Design review of a nanobody against a RelE/ParE family toxin

The target was a RelE/ParE family toxin from a type II toxin-antitoxin system of Eubacteriales. Its site was a largely helical surface, mixing hydrophobic and charged side chains, with a strand at one edge.

Target sequence: MKLRYTPEARADVREMLEYIRETLKNPLAANRIAARLLESCSRLKDQPLMGATLAEKVGRETDLRYLISGKHIVFYRVEDDAVSVIRILDGRTNYMRVLFHEQN

Starting nanobody (VHH) sequence: QVQLVESGGGLVQPGGSLRLSCAASGFTFSEAFMNWYRQVPGQGLEWVTSILPFGITDYADSVKGRFTVSRDNPKSTVSLQMNSLKPEDTGVYYCMALTYRGRIEDHWGQGTQVTVSS

Structure prediction before any mutation:
Amino acid sequence: MKLRYTPEARADVREMLEYIRETLKNPLAANRIAARLLESCSRLKDQPLMGATLAEKVGRETDLRYLISGKHIVFYRVEDDAVSVIRILDGRTNYMRVLFHEQN
Amino acid sequence: QVQLVESGGGLVQPGGSLRLSCAASGFTFSEAFMNWYRQVPGQGLEWVTSILPFGITDYADSVKGRFTVSRDNPKSTVSLQMNSLKPEDTGVYYCMALTYRGRIEDHWGQGTQVTVSS
Repeated sequence: MKLRYTPEARADVREMLEYIRETLKNPLAANRIAARLLESCSRLKDQPLMGATLAEKVGRETDLRYLISGKHIVFYRVEDDAVSVIRILDGRTNYMRVLFHEQN
Repeated sequence: QVQLVESGGGLVQPGGSLRLSCAASGFTFSEAFMNWYRQVPGQGLEWVTSILPFGITDYADSVKGRFTVSRDNPKSTVSLQMNSLKPEDTGVYYCMALTYRGRIEDHWGQGTQVTVSS
């Protein structure tokens, strides 16, 4: 299958790199963390169902799946011809609000 | 066998420009996380810039606005356009690929010397 990144997912990757670089003060370590996450995403081309279903995790109707890489969660959708990475968010945050655009 | 070969270094006046190139082989280039580092005499290895598989770039603060990284996936090359060069940009520039072979691996070129001096 093809692998696609939404514009929002691309921005998420940039923000992740910037945050890790600032926090660790070690660009090599930051780059290795990002590379590990991107490699996990790359495996979705051949194993699109390797992540868990989000609907079961949150008890709501959604077709999203997720996989965990370190402190981040990759949210993705299996489409007819592709896997689309929708968001890459810090798992310690209120990612449900970001992901579903909920008000509170 | 993974190989990275840098080229394009040299001696240049302050304010000048150079274009570095990195020819890659032995891995799936289009999926690799590609990087430039530099070794400045008397200092440690310094990260300069990165370019991700889908084209996102990031730069060290010291080079933002002066350096531009690019990749040509069909030719398996990464380029670094360096403008407005300063003496503090002097060093050995290394191309580095982060690849996956059961674990994340670093692959380094041998480096190319850049000297910025009057």

Residues are numbered sequentially along each chain, not by an antibody scheme. All structures and binding effects here were computed, and only experiments could confirm them. Each candidate added mutations to the incumbent, the best binder so far, and was compared with it.

1. Against the target, F54G with D106Y made for a worse predicted binder. In CDR2, F54 had packed against target Y5, R10, V13 and L38, while D106 in CDR3 formed a salt bridge with target R32. No reliable pose emerged, and losing either the ring or the charge could have been responsible. The starting design stayed.

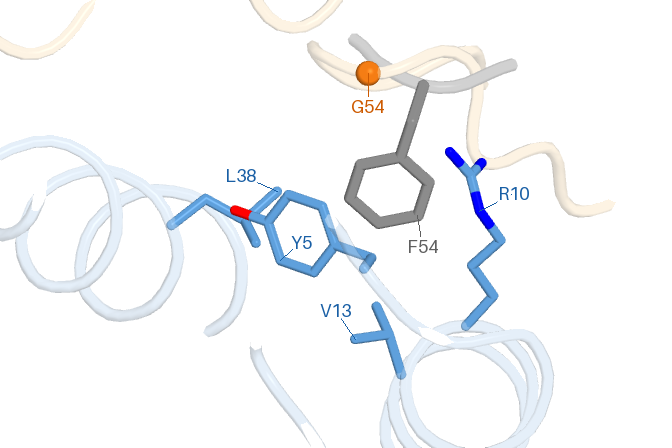
F54G beside target Y5, R10, V13 and L38, with the old side chain gray, the new one orange and target residues blue. Dashes in these pictures mark polar contacts in a single prediction; the discussion ignores those that don't recur across predictions.

2. Next came E31L with Y100H, which was predicted to hurt binding. E31 in CDR1 had paired with target K45, and Y100 in CDR3 had rested against target E39. Leucine cannot form that salt bridge, but the complex was too uncertain to assign a cause, and both mutations were dropped.

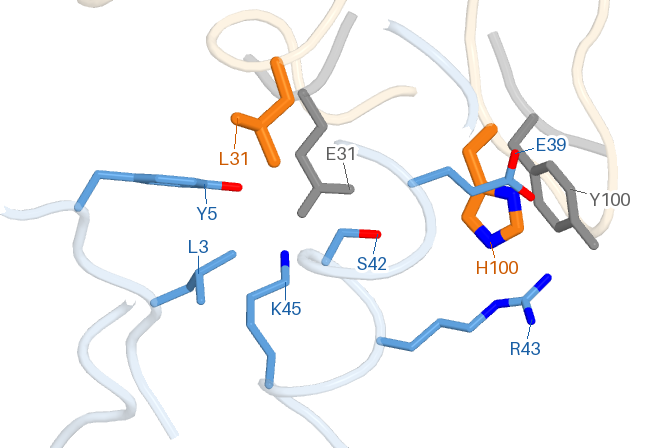
Y100H and E31L near target E39, S42, R43 and K45.

3. The L52N variant was expected to bind less tightly than the incumbent and was set aside. L52 in CDR2 had lain against target L17 and L38. Although the variant could not be placed with confidence, a polar amide probably suited this hydrophobic patch poorly.

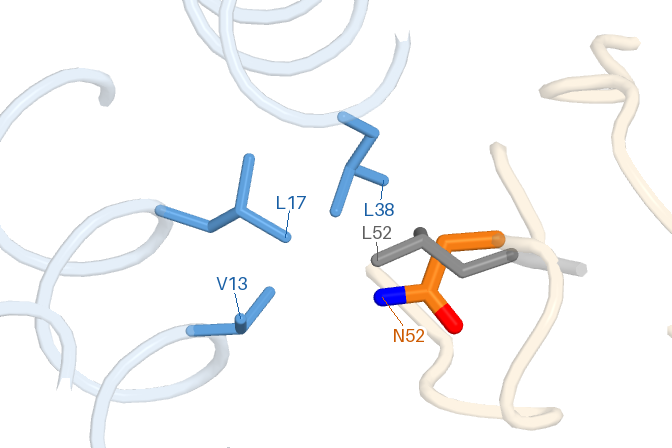
L52N with target V13, L17 and L38.

4. Modeling suggested that, with F33N and F54Y, the binder gained a great deal of affinity. F33 in CDR1 had packed against target N31, A34 and A35. N33 still touched target A35 and hydrogen-bonded to the side chain and backbone of target N31, plausibly a better match for that polar residue. Of F54's partners, Y54 kept only target Y5. Elsewhere, binder P53 reached target L38, and framework Y37 lost its bond to target N31. Both mutations were carried forward, their separate contributions unresolved.

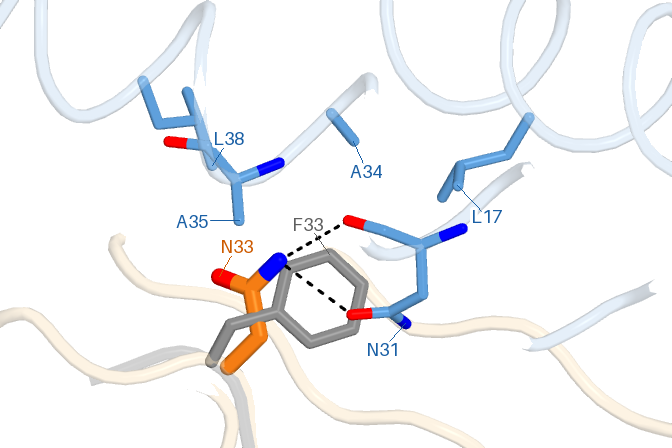
F33N among target N31, A34, A35 and L38.

5. Against the target, N33F with R101P gave a weaker modeled binder. The restored phenylalanine traded the hydrogen bonds to target N31 for packing against target N31, A34, A35 and L38. Neither arginine nor proline at CDR3 position 101 held a steady contact. The pair was not adopted.

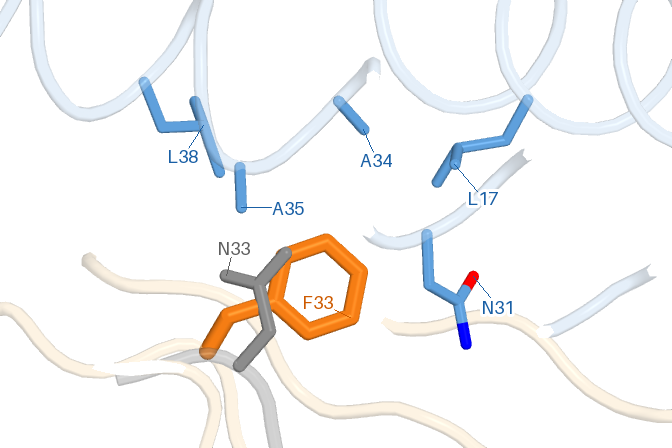
N33F among target N31, A34, A35 and L38.

6. Next came R101P alone, which was predicted to help binding. Where arginine had made no lasting contact, proline packed against target E39, perhaps also stiffening the loop. Binder Y54, D58 and L98 gained contacts with target R10, L17 and L28 respectively, while N33 left target A35. This became the incumbent. It differed from candidate 5 only at position 33, showing that the predictions preferred asparagine to phenylalanine there.

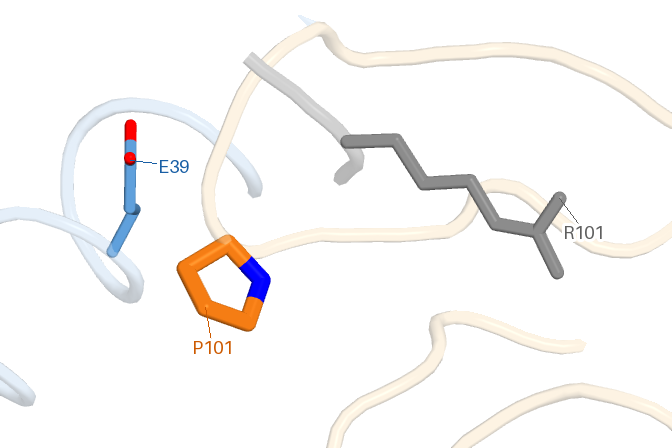
R101P beside target E39, with the earlier binder overlaid on the variant's pose.

7. The L98M, D106Y variant was expected to bind less tightly than the incumbent. In CDR3, M98 kept leucine's contacts with target N31 and R32 but lost target L28. Y106 touched that leucine and replaced the salt bridge to target R32 with a hydrogen bond. Despite some new packing nearby, binder Y100 lost target L38, and P101 and G102 lost target E39. The missing charge pair or the altered loop contacts may have mattered, and the incumbent stood.

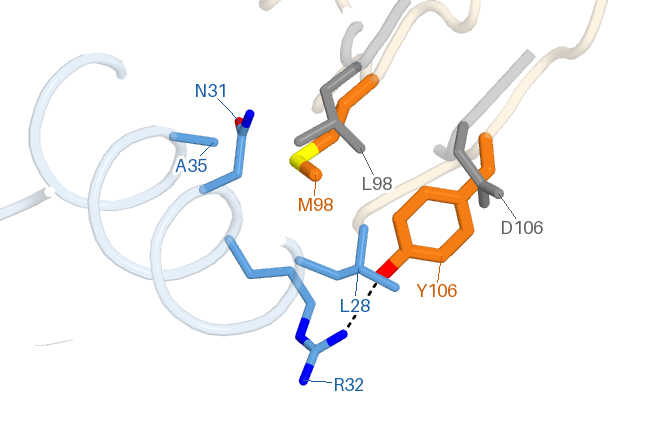
L98M and D106Y with target L28, N31, R32 and A35.

8. Modeling suggested that, with M96K and I104E, the binder lost much of its affinity. In CDR3, M96 had only grazed target L28, whereas I104 had packed against target A35 and R36 and bonded through its backbone to target R32. New charges may have been hard to accommodate here, though no dependable pose was available to check. Neither was kept.

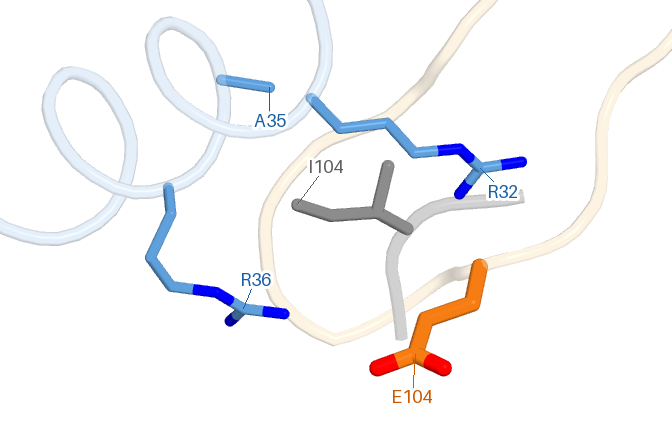
I104E overlaid on the earlier design's pose, with target R32, A35 and R36.

9. Against the target, L52A with T57N made for a far worse predicted binder, which was discarded. Its placement was uncertain. T57 in CDR2 had merely brushed target R14, so shortening L52, which had reached target L17 and L38, seemed the likelier cause, in line with candidate 3.

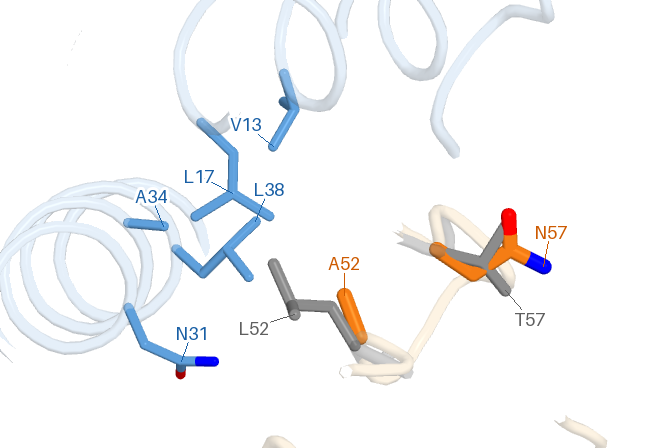
L52A and T57N overlaid on the earlier design's pose, near target V13, L17 and L38.

10. Y54E with L98F followed and was predicted to hurt binding badly. Y54 had packed against target Y5 and R10, and L98 against target L28, N31 and R32. Lost aromatic packing or crowding by the rigid phenylalanine could explain the result, but no convincing pose distinguished them. The incumbent remained.

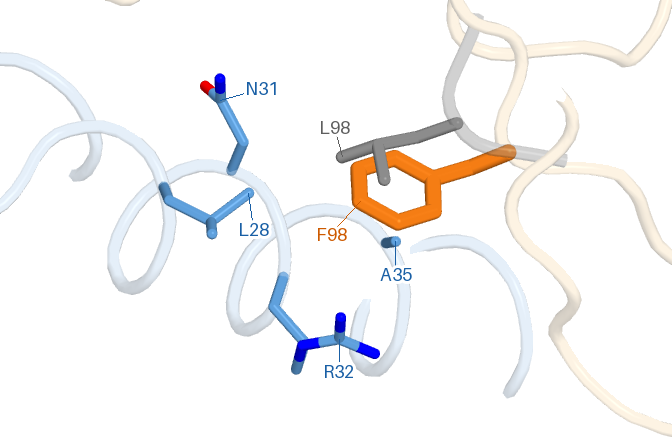
L98F with target L28, N31, R32 and A35.

11. The G55S, L98M variant was expected to bind more tightly than the incumbent and replaced it. Position 55 in CDR2 had no stable contact before or after, and M98 again kept target N31 and R32 while losing L28. Binder Y54 exchanged packing against target R10 for a hydrogen bond to the backbone of target L3, and the G102 backbone bonded to target R36. Binder I104 left target A35 and now packed against target R32 instead of bonding to it. The benefit may have come from these indirect adjustments, and neither mutation could be credited alone.

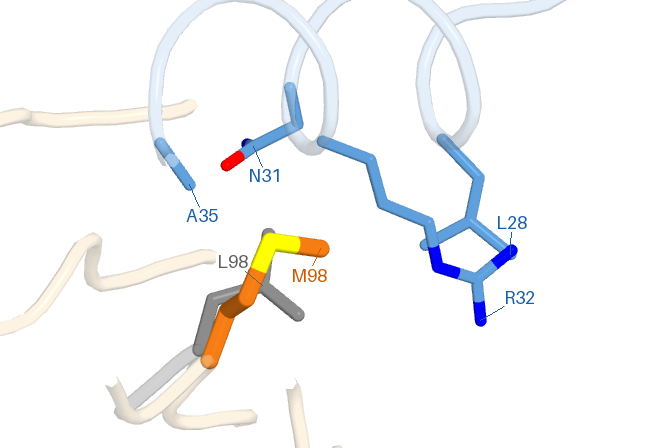
L98M with target L28, N31, R32 and A35.

12. Modeling suggested that, upon D58Y, the binder lost affinity sharply. D58 in CDR2 had touched target L17 and formed a salt bridge with target R21, despite the like charge of target E18 nearby. Tyrosine packed against all three and hydrogen-bonded to the arginine, but binder N33 lost its hold on target N31. Extra packing apparently could not replace those polar interactions, so aspartate stayed.

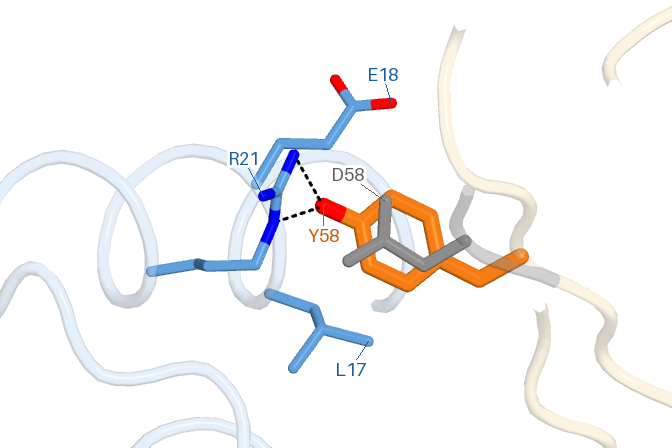
D58Y with target L17, E18 and R21.

13. Against the target, P53A with P101K gave a much weaker modeled binder. P53 in CDR2 had rested on target L38 and P101 on target E39, and neither replacement kept a steady contact. Binder Y54 gained contacts, but N33 again disengaged from target N31. The prolines, which may have shaped their loops as well as packing, were retained.

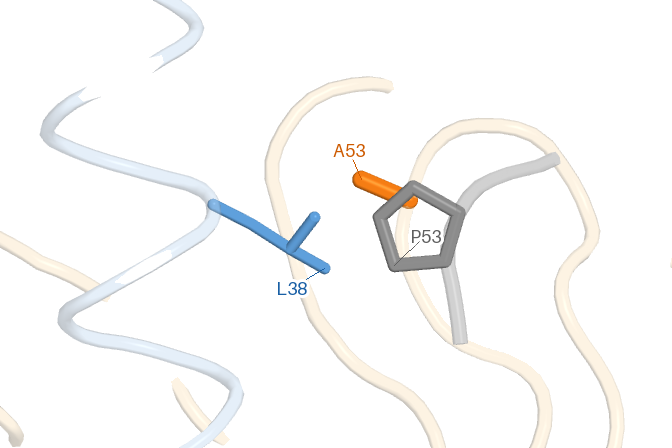
P53A beside target L38.

14. Next came Y100F, which was predicted to hurt binding severely. The ring still met target A35 and E39 but lost target L38. Although binder M98 reached target L28, P101 left target E39, and G102 lost its backbone bonds to target R36 and E39. Only a hydroxyl had been removed, suggesting that it helped position CDR3, although it showed no hydrogen bond of its own to the target. Tyrosine stayed.

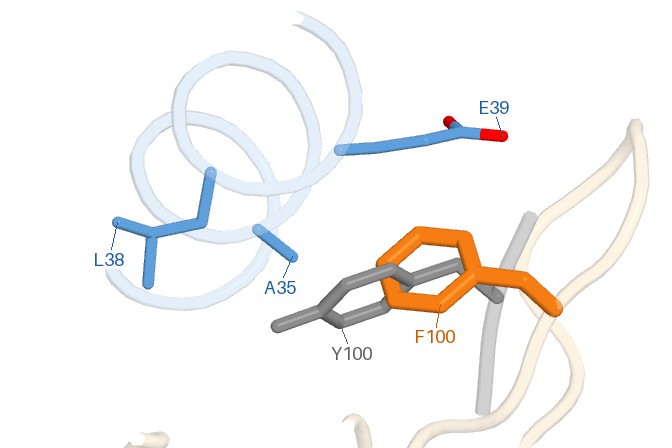
Y100F with target A35, L38 and E39.

15. The N33T, P101N variant was expected to bind far less tightly than the incumbent and was dropped. T33 only skimmed target A35, probably too short to reproduce asparagine's bonds to target N31. N101 lacked proline's contact with target E39, and neighboring Y100 and G102 also lost contacts. Either mutation could have contributed.

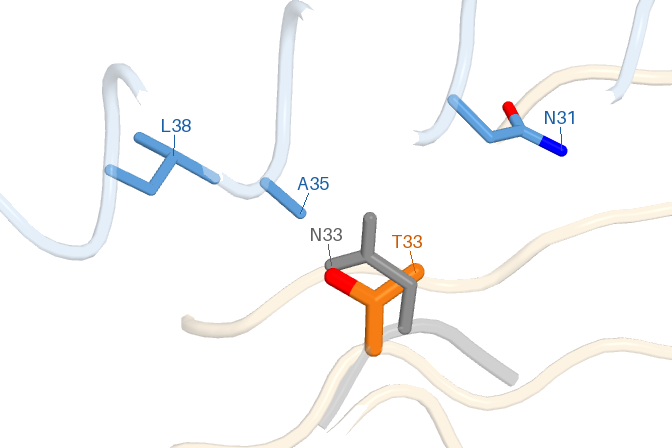
N33T with target N31, A35 and L38.

16. Modeling suggested that, with Y54F and D106Y, the binder lost a great deal of affinity. F54 kept target Y5 but lost the bond to the backbone of target L3. Y106 packed against target L28 and R32, with a hydrogen bond replacing the salt bridge. As in candidate 7, binder Y100 and P101 lost target L38 and E39 respectively, hinting that D106Y disturbed CDR3. The incumbent stood.

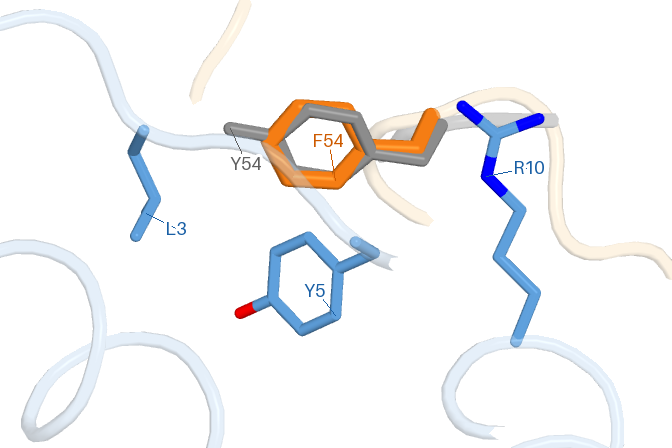
Y54F with target L3, Y5 and R10.

17. Against the target, Y54F with Y59L made for a far worse predicted binder. F54 again kept target Y5 without bonding to target L3, while position 59 in CDR2 only grazed target R21 with either side chain. Binder N33 lost part of its hold on target N31, and Y100 lost target L38. This fitted a role for the Y54 hydroxyl without isolating it, and neither mutation was kept.

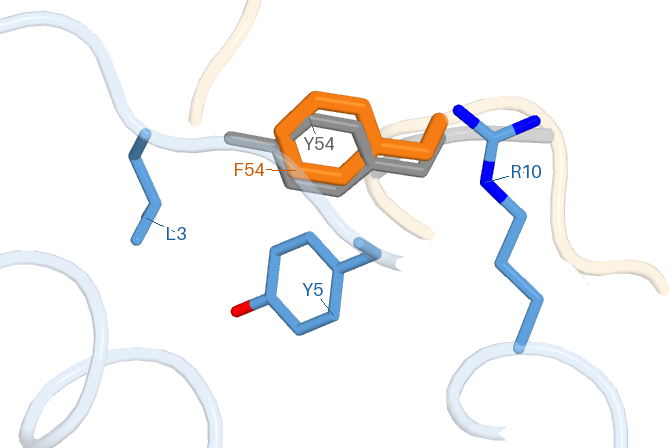
Y54F beside target L3, Y5 and R10.

18. Y59F with I104L followed and was predicted to hurt binding greatly. Position 59 remained in marginal contact with target R21. L104 kept target R32 but exchanged target R36 for A35, and binder Y100, P101 and G102 lost contacts with target L38, E39 and R36 respectively. The different branching may have displaced CDR3, though an indirect effect of Y59F remained possible. The pair was rejected.

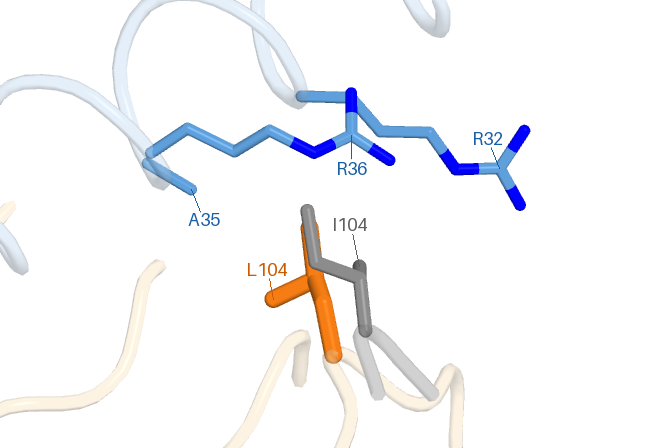
I104L with target R32, A35 and R36.

The best design overall was candidate 11, carrying F33N, F54Y, G55S, L98M and R101P. It was predicted to bind far better than the start, with a confidently modeled interface.

Final sequence: QVQLVESGGGLVQPGGSLRLSCAASGFTFSEANMNWYRQVPGQGLEWVTSILPYSITDYADSVKGRFTVSRDNPKSTVSLQMNSLKPEDTGVYYCMAMTYPGRIEDHWGQGTQVTVSS

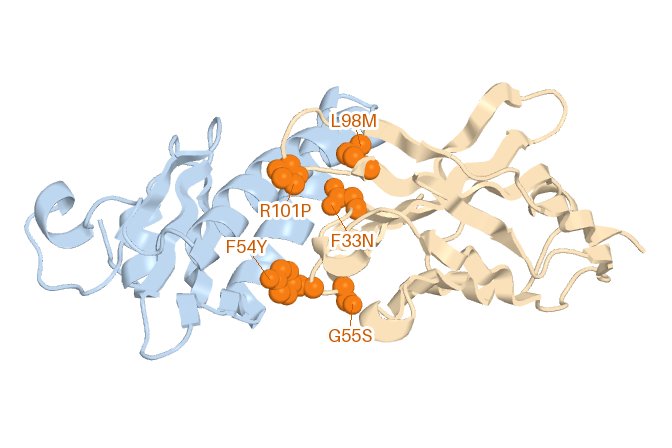
The final complex, with the target pale blue, the binder pale orange and side chains that differ from the start as orange spheres.

For this target, the predictions favored polar partners around target N31, with binder N33 joining N35 and S50, and hydrophobic ones beside them, with L52 against target L17 and L38 and P53 against the latter. The preferred design had tyrosine at 54, by target L3 and Y5, and acidic residues at 31, 58 and 106, opposite target K45, R21 and R32. In CDR3, M98, Y100, P101, the G102 backbone and I104 followed the target helix from N31 to E39.

The clearest evidence concerned binder N33, L52, D58, Y100 and P101, since other positions changed only in pairs or not at all. The predictions disfavored polar or small residues at 52, tyrosine in place of salt-bridging aspartates, and removal of the Y100 hydroxyl. Even conservative swaps fared poorly when the modeled binder lost its hydrogen bonds from N33 or G102.